Q: What are the target and the starting design?

A: The target is Immunity protein 10 from Micromonospora, possibly a single domain of it: MRFTARDAGVEENEEDDFLDVWMAEGGDPSGIGFSFQCALHEVDQDEVDMGLDSYCVATQNGATVYGPVRAAEFDENVLILTFAPDDADLLRTSERVEIVLAVGADQLAAIKHALRRVLSWGRSSSVPSFTGF

The binder is a 72-residue minibinder that starts as: SEKEEYEEMFRYVKALPHKIRFIKRIPKPEEAIKRLRELRKEVEEHKKKHPAFKEDFEEFIEEIDEIIKKLQ

This is the structural model for those sequences.
Amino acid sequence: MRFTARDAGVEENEEDDFLDVWMAEGGDPSGIGFSFQCALHEVDQDEVDMGLDSYCVATQNGATVYGPVRAAEFDENVLILTFAPDDADLLRTSERVEIVLAVGADQLAAIKHALRRVLSWGRSSSVPSFTGF
Amino acid sequence: SEKEEYEEMFRYVKALPHKIRFIKRIPKPEEAIKRLRELRKEVEEHKKKHPAFKEDFEEFIEEIDEIIKKLQ
Repeated sequence: MRFTARDAGVEENEEDDFLDVWMAEGGDPSGIGFSFQCALHEVDQDEVDMGLDSYCVATQNGATVYGPVRAAEFDENVLILTFAPDDADLLRTSERVEIVLAVGADQLAAIKHALRRVLSWGRSSSVPSFTGF
Repeated sequence: SEKEEYEEMFRYVKALPHKIRFIKRIPKPEEAIKRLRELRKEVEEHKKKHPAFKEDFEEFIEEIDEIIKKLQ
């Protein structure tokens, strides 16, 4: 699957304890959208025991899955994601997703930097391989 | 089992902030409101079935209602 994200950005909120990187088609309320979120501080032991000590991915369908990314690659302004098969099913998306980030160079750099932070947060088994970051 | 049901609902409760943040970024307020009402309905049904999480769900319902009010 491949789409162009015209609505993309980064928000870090210390008060609410999150880092959020989003990318969506924009202009279309039914459009494809991804949000990559992590905490800023350690989660408690109950959350660790439940496997919630990782980033999560949220989609326009309301799905939310923790640690689903196996590989993340940037090719210029194109983000290429590979999800674990069962997690792609839960997200109701393709195992391979290509996102053309139609944003300015400064925003692209900010997204690239923040996305590496999000996808690296938490348990090491959930961290994807990175290429072109 | 009851343990598996509890653990599933624990994970659902912890995922709710992420879902709400996604919806808040929807550019059209009418669509965001529609999605929030759908989520609110889902949370109400879980509240009926899962009294152990009643207070958590009530807090999220209040948050959802506040967001809808600001978007109107």

Structures here are computed rather than measured, and so is every verdict on whether binding rises, falls or holds.

Q: How does the binder sit?

A: Its first helix runs from a short target helix, which carries D46, E47 and M50, across a face of strands. The following loop and second helix meet the target's loops at P29 and Q60. Each round tests a mutation against the parent, the best design so far.

Q: The binder's E31, in the second helix, rests against the target's P29. True or false: with E31F, predicted binding falls below the parent's.

A: True, and by a wide margin. The variant has no reliable modelled placement, so its contacts can't be read. A bulky aromatic ring may be a poor fit beside this loop.

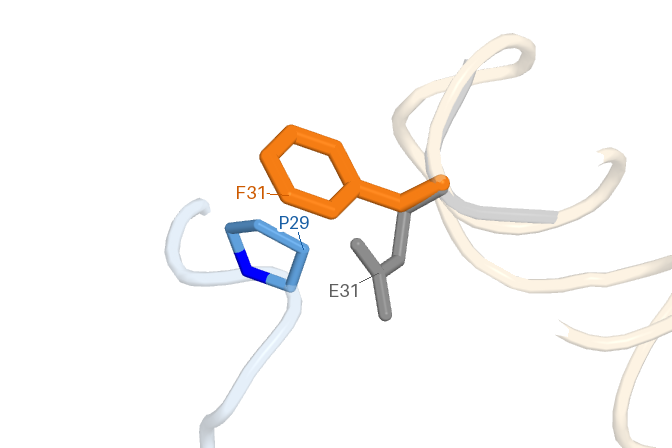
E31F, laid onto the parent's pose beside the target's P29, with the old side chain gray, the new one orange and target residues blue. Here and below, any dashes link polar atoms that lie close in one sampled model; the description keeps to bonds found in a majority of the models.

Q: The binder's F22, in the first helix, lies on the target's G33, F34, S35, A58, T59 and Q60. Could F22Y boost affinity?

A: Yes, it is predicted to. Tyrosine preserves the packing and adds a hydrogen bond to the backbone of Q60, which probably helps anchor the ring on this fairly polar patch. F22Y is carried forward.

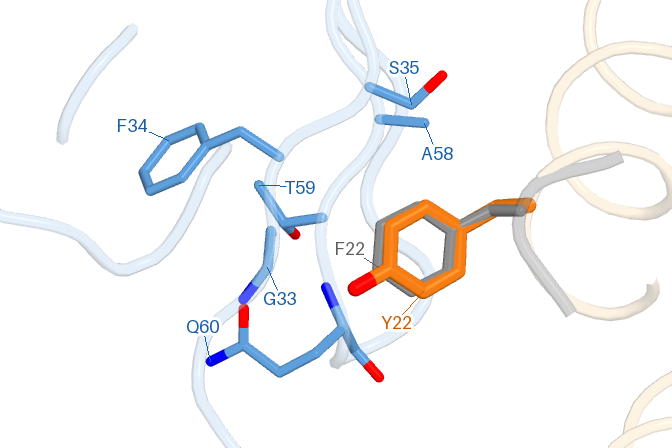
F22Y with the target's G33, F34, S35, A58, T59 and Q60.

Q: The binder's loop residue P27 only grazes the target's D7. Is the P27K variant a stronger binder than the parent, or a weaker one?

A: A stronger one, by prediction. Lysine forms a salt bridge with D7, and added positive charge plausibly suits this acidic target. P27K joins the parent.

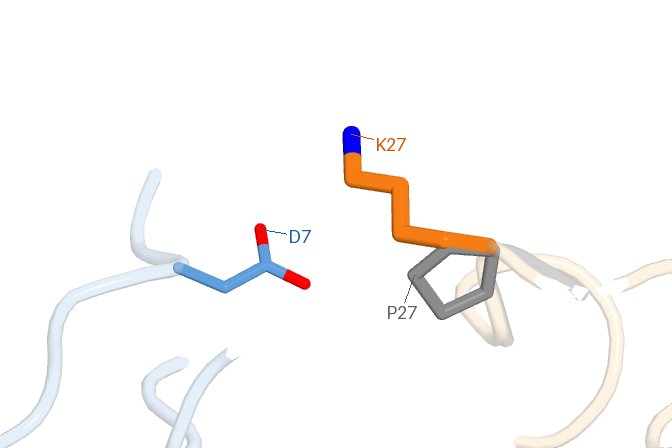
P27K with the target's D7.

Q: In the first helix, the binder's K14 touches the target's E47 and L52, and its backbone hydrogen-bonds to Y66. Statement: K14H would impair recognition. True?

A: Not true; predicted recognition stays about steady. Histidine makes the same contacts, so lysine's charge seems dispensable here. With no clear gain, the parent keeps K14.

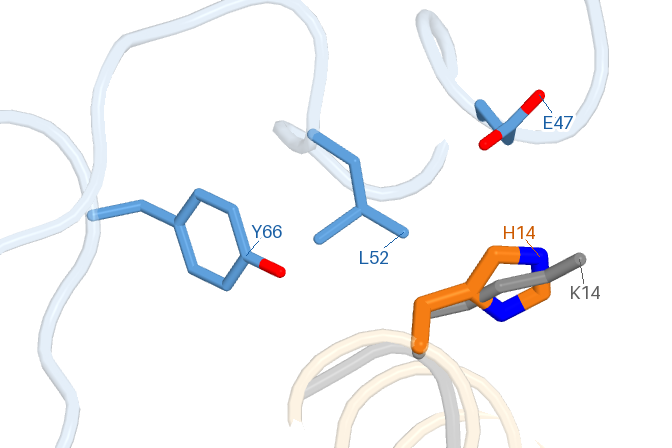
K14H with the target's E47, L52 and Y66.

Q: From the second helix, the binder's R35 hydrogen-bonds to the backbone of the target's P29 and Q60. How would R35K change the interaction?

A: It is expected to strengthen it. Lysine holds only the Q60 bond, but its neighbours adjust: the binder's K28 leaves P29 for a salt bridge with the target's D28, and the binder's E31 hydrogen-bonds to the backbone of the target's S30. The slimmer side chain may let them settle against that loop. R35K is carried forward.

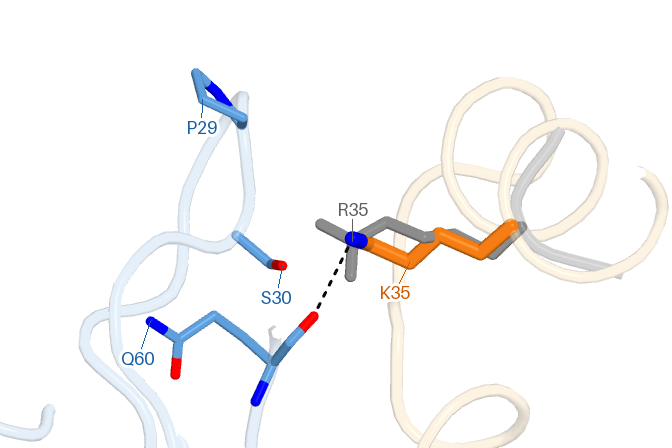
R35K with the target's P29, S30 and Q60.

Q: Early in the first helix, the binder's E7 leans on the target's M50. Would you keep E7D or drop it?

A: Either way; computed binding hardly shifts. The shorter aspartate still reaches M50, suggesting that length matters little at this edge. The parent retains E7.

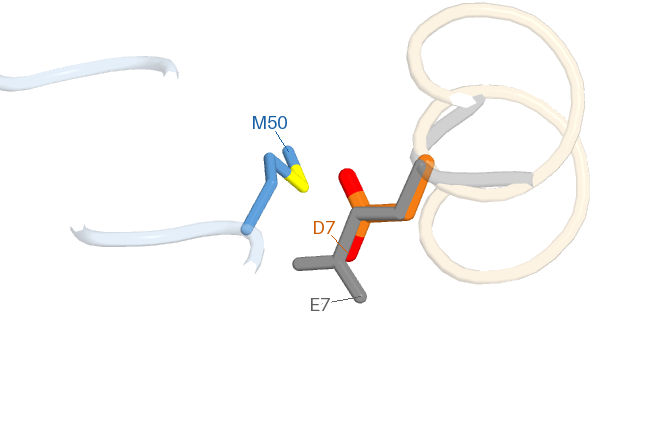
E7D with the target's M50.

Q: Late in the first helix, the binder's R25 forms salt bridges with the target's E11 and D20 and lies against W22. True or false: R25E binds less well than the parent.

A: True, far less well in the prediction. Glutamate still touches W22, but the salt bridges vanish and its negative charge sits near E11. The binder's K28 and E31 also lose their bonds to the target loop. Swapping attraction for repulsion is the likely cause, and R25 stays.

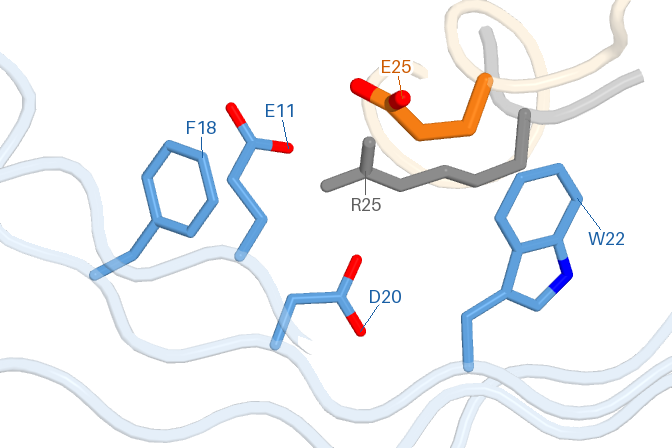
R25E with the target's E11, F18, D20 and W22.

Q: The binder's F10, in the first helix, nestles among the target's D46, E47, M50 and L52. Could F10I boost affinity?

A: No, predicted affinity drops sharply. Isoleucine reaches only M50, and a new salt bridge from the binder's K14 to E47 doesn't compensate. Being hydrophobic is apparently not enough; the patch seems to need the ring's breadth.

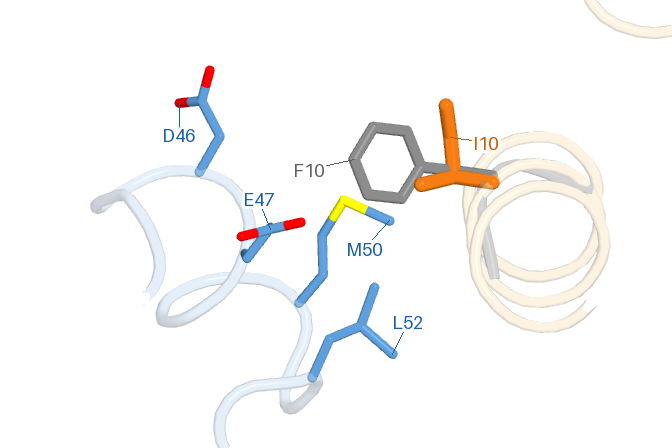
F10I with the target's D46, E47, M50 and L52.

Q: Next door, the binder's R11 rests on the target's L52 and, in the current parent, hydrogen-bonds to the backbone of M50. Is R11H stronger or weaker than the parent?

A: Much weaker, as modelled. Histidine keeps both contacts and adds packing on M50, so the local contacts don't explain the loss. Farther off, the binder's K28 and E31 lose their bonds to the target loop. Arginine's positive charge may matter near this acidic stretch.

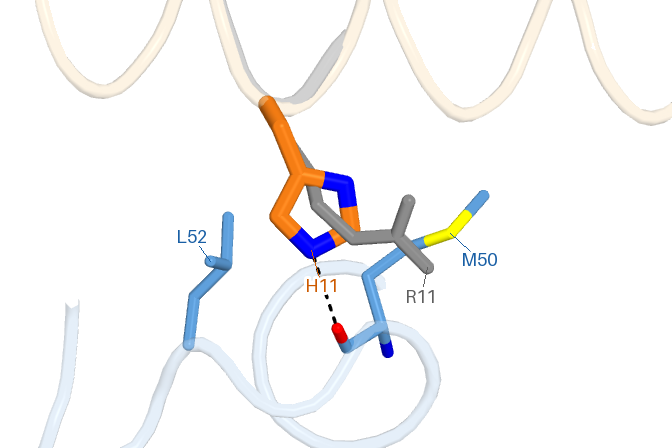
R11H with the target's M50 and L52.

Q: Statement: R11N, replacing that same arginine on the target's M50 and L52, would impair recognition. True?

A: True, predicted recognition suffers badly. Asparagine touches L52 but misses the M50 hydrogen bond. The binder's F10 slips off the target's D46 and E47, and its K14 off E47. A short, neutral side chain seems unable to keep this end seated.

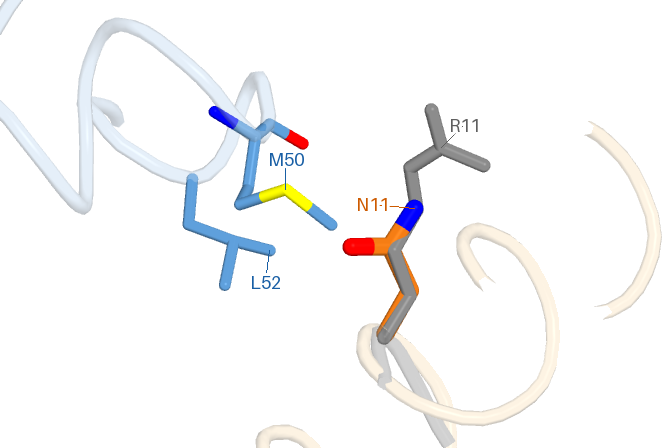
R11N with the target's M50 and L52.

Q: Midway along the first helix, the binder's H18 hydrogen-bonds to the target's Q37 and Y66 and contacts C56 and T64. How would H18E change the interaction?

A: It is predicted to weaken it greatly. Glutamate keeps the Y66 bond, and the backbone still bonds to Q37, but the side-chain bond to Q37 and the T64 contact go. The binder's K28 and E31 lose their loop bonds too. Histidine probably wins by both packing and bonding without adding negative charge.

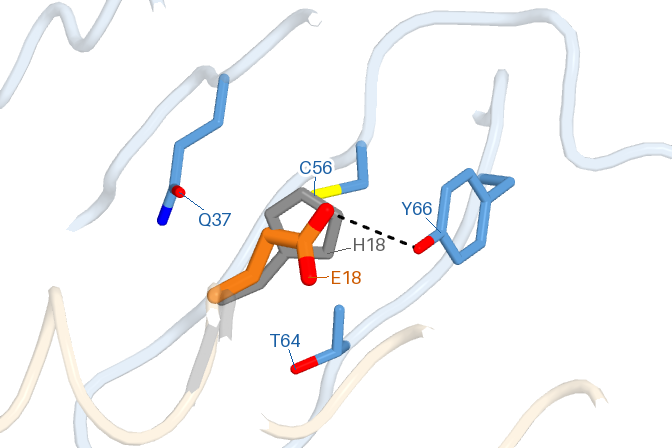
H18E with the target's Q37, C56, T64 and Y66.

Q: One helical turn earlier, the binder's A15 sits against the target's T64. Keep A15S or drop it?

A: Either way; predicted binding is about level. Serine touches T64 as alanine does and gains no hydrogen bond, so a similarly small residue seems to serve equally well. The parent keeps A15.

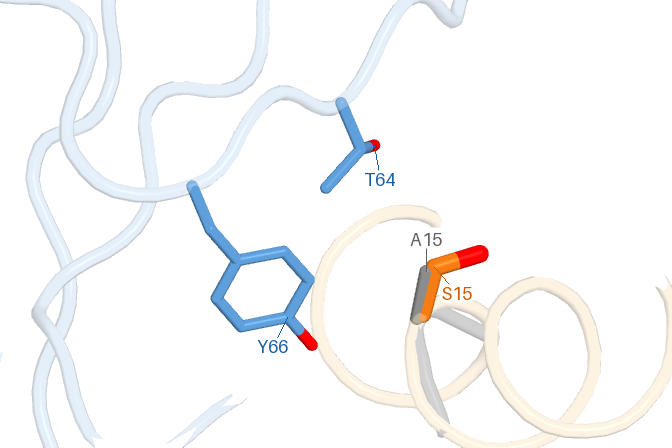
A15S with the target's T64 and Y66.

Q: Back to the binder's R11, on the target's L52 and bonded to the M50 backbone. True or false: R11F binds less well than the parent.

A: True, the computed loss is large. Phenylalanine lies against M50 and L52 but cannot donate the hydrogen bond, and the loop bonds of the binder's K28 and E31 disappear. Hydrophobic contact apparently can't stand in for arginine's charge and reach.

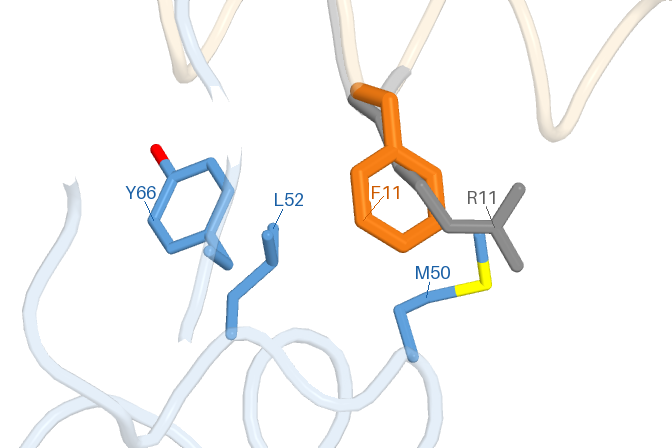
R11F with the target's M50, L52 and Y66.

Q: Could R11W, a larger ring at that spot by the target's M50 and L52, boost affinity?

A: No, it likely reduces it severely, according to the prediction. Tryptophan touches the target's G51, L52 and Y66 but leaves M50. The binder's E7 also loses M50, and its F10 loses D46 and E47. Histidine, asparagine, phenylalanine and tryptophan all lack a long, flexible, positively charged side chain, which may be what this position needs.

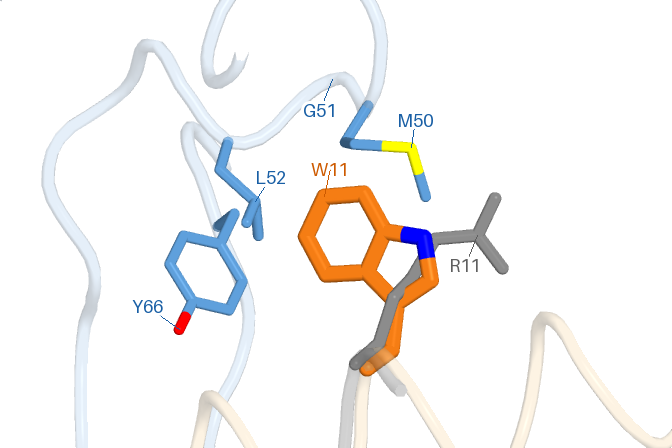
R11W with the target's M50, G51, L52 and Y66.

Q: The binder's K19, in the first helix, hydrogen-bonds to the backbone of the target's G62. Is K19V stronger or weaker than the parent?

A: Weaker, in the prediction. Valine touches G62 and T64 but cannot make that bond. The binder's Y22 also loses the target's A58, and its K28 and E31 lose their loop bonds. Lysine's polar tip probably contributes more than the extra packing does.

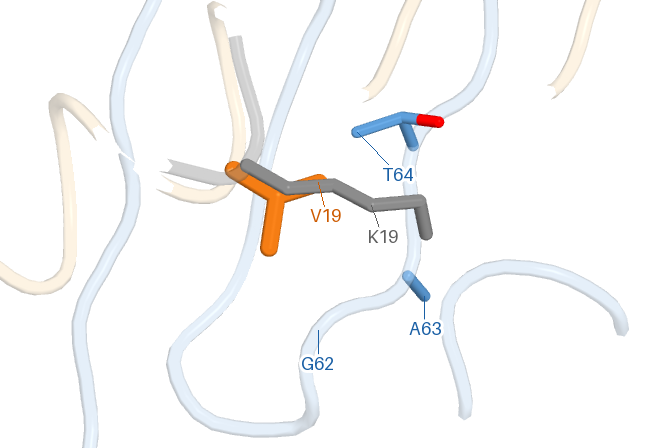
K19V with the target's G62, A63 and T64.

Q: The binder's Y22 covers the target's G33 to S35 and A58 to Q60, bonding to the Q60 backbone. Statement: Y22S would impair recognition. True?

A: True, it is expected to. Serine touches A58 and hydrogen-bonds to the backbone of T59, but leaves most of the patch uncovered. The binder's K35 trades its Q60 bond for one to the target's N61. A hydroxyl without the ring seems insufficient.

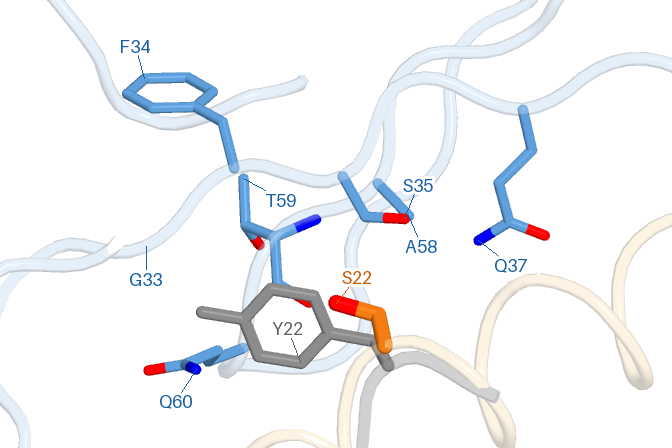
Y22S with the target's G33, F34, S35, Q37, A58, T59 and Q60.

Q: How would A15K, at the binder's alanine against the target's T64, change the interaction?

A: It would weaken it greatly, as computed. Lysine bonds to the T64 backbone and reaches Y66, but the whole binder shifts. Its F10 comes off the target's D46 and E47, and its R11 off L52. Since serine is tolerated, size is the likely problem.

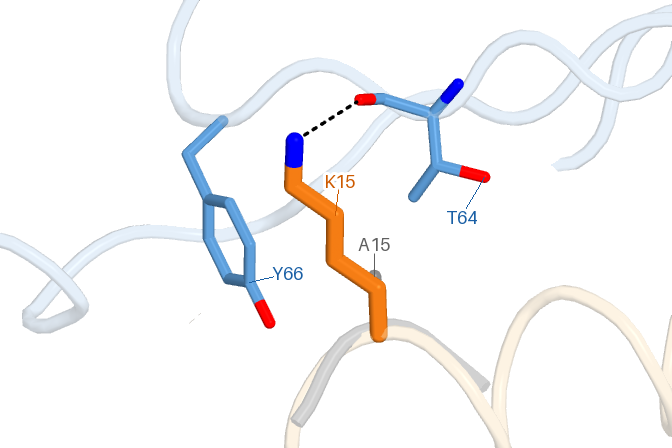
A15K with the target's T64 and Y66.

Q: Y22F takes the hydroxyl off the binder's tyrosine, which spans the target's strands and bonds to Q60. Keep it or drop it?

A: Drop it; predicted binding suffers. Phenylalanine retains most of the packing but loses A58 and the Q60 hydrogen bond. Together with the serine result, this suggests that ring and hydroxyl both contribute.

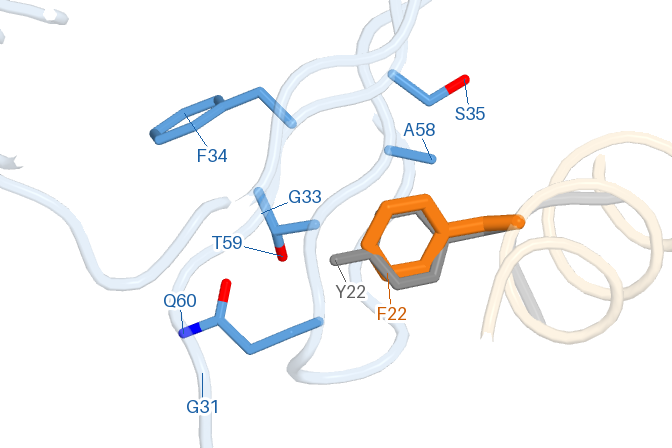
Y22F with the target's G31, G33, F34, S35, A58, T59 and Q60.

Q: Which design is best overall?

A: The one carrying F22Y, P27K and R35K: SEKEEYEEMFRYVKALPHKIRYIKRIKKPEEAIKKLRELRKEVEEHKKKHPAFKEDFEEFIEEIDEIIKKLQ

It is predicted to bind far better than the start, with a confidently modelled interface. The salt bridge from its K27 to the target's D7 doesn't appear in this model, so the reason for that gain remains uncertain.

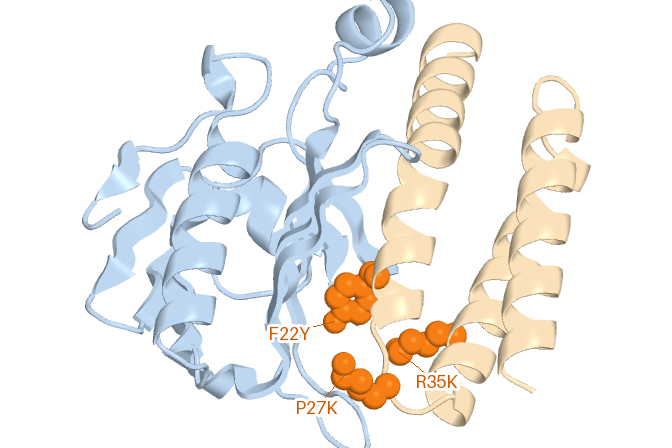
The whole final complex, with the target pale blue, the binder pale orange and side chains that differ from the start as orange spheres.

Q: What does this target want from a binder?

A: The predictions favor an interface carried mainly by the binder's first helix. Position 10 suits a broad ring against the target's D46, E47, M50 and L52, with arginine beside it at 11. Histidine at 18 serves the target's Q37 and Y66, lysine at 19 reaches the G62 backbone, and tyrosine at 22 covers the strands while bonding to Q60. Arginine at 25 pairs with the target's E11 and D20. Beyond that helix, lysine is favored at 27 and 35, while the binder's K28 and E31 meet the target's D28 and S30.

Binder positions 7 and 14 tolerate the swaps tried, and 15 is best kept small. The predictions argue against acids at 18 or 25, phenylalanine at 31, shrinking the rings at 10 or 22, and trading the long basic side chains at 11 or 19 for hydrophobic ones.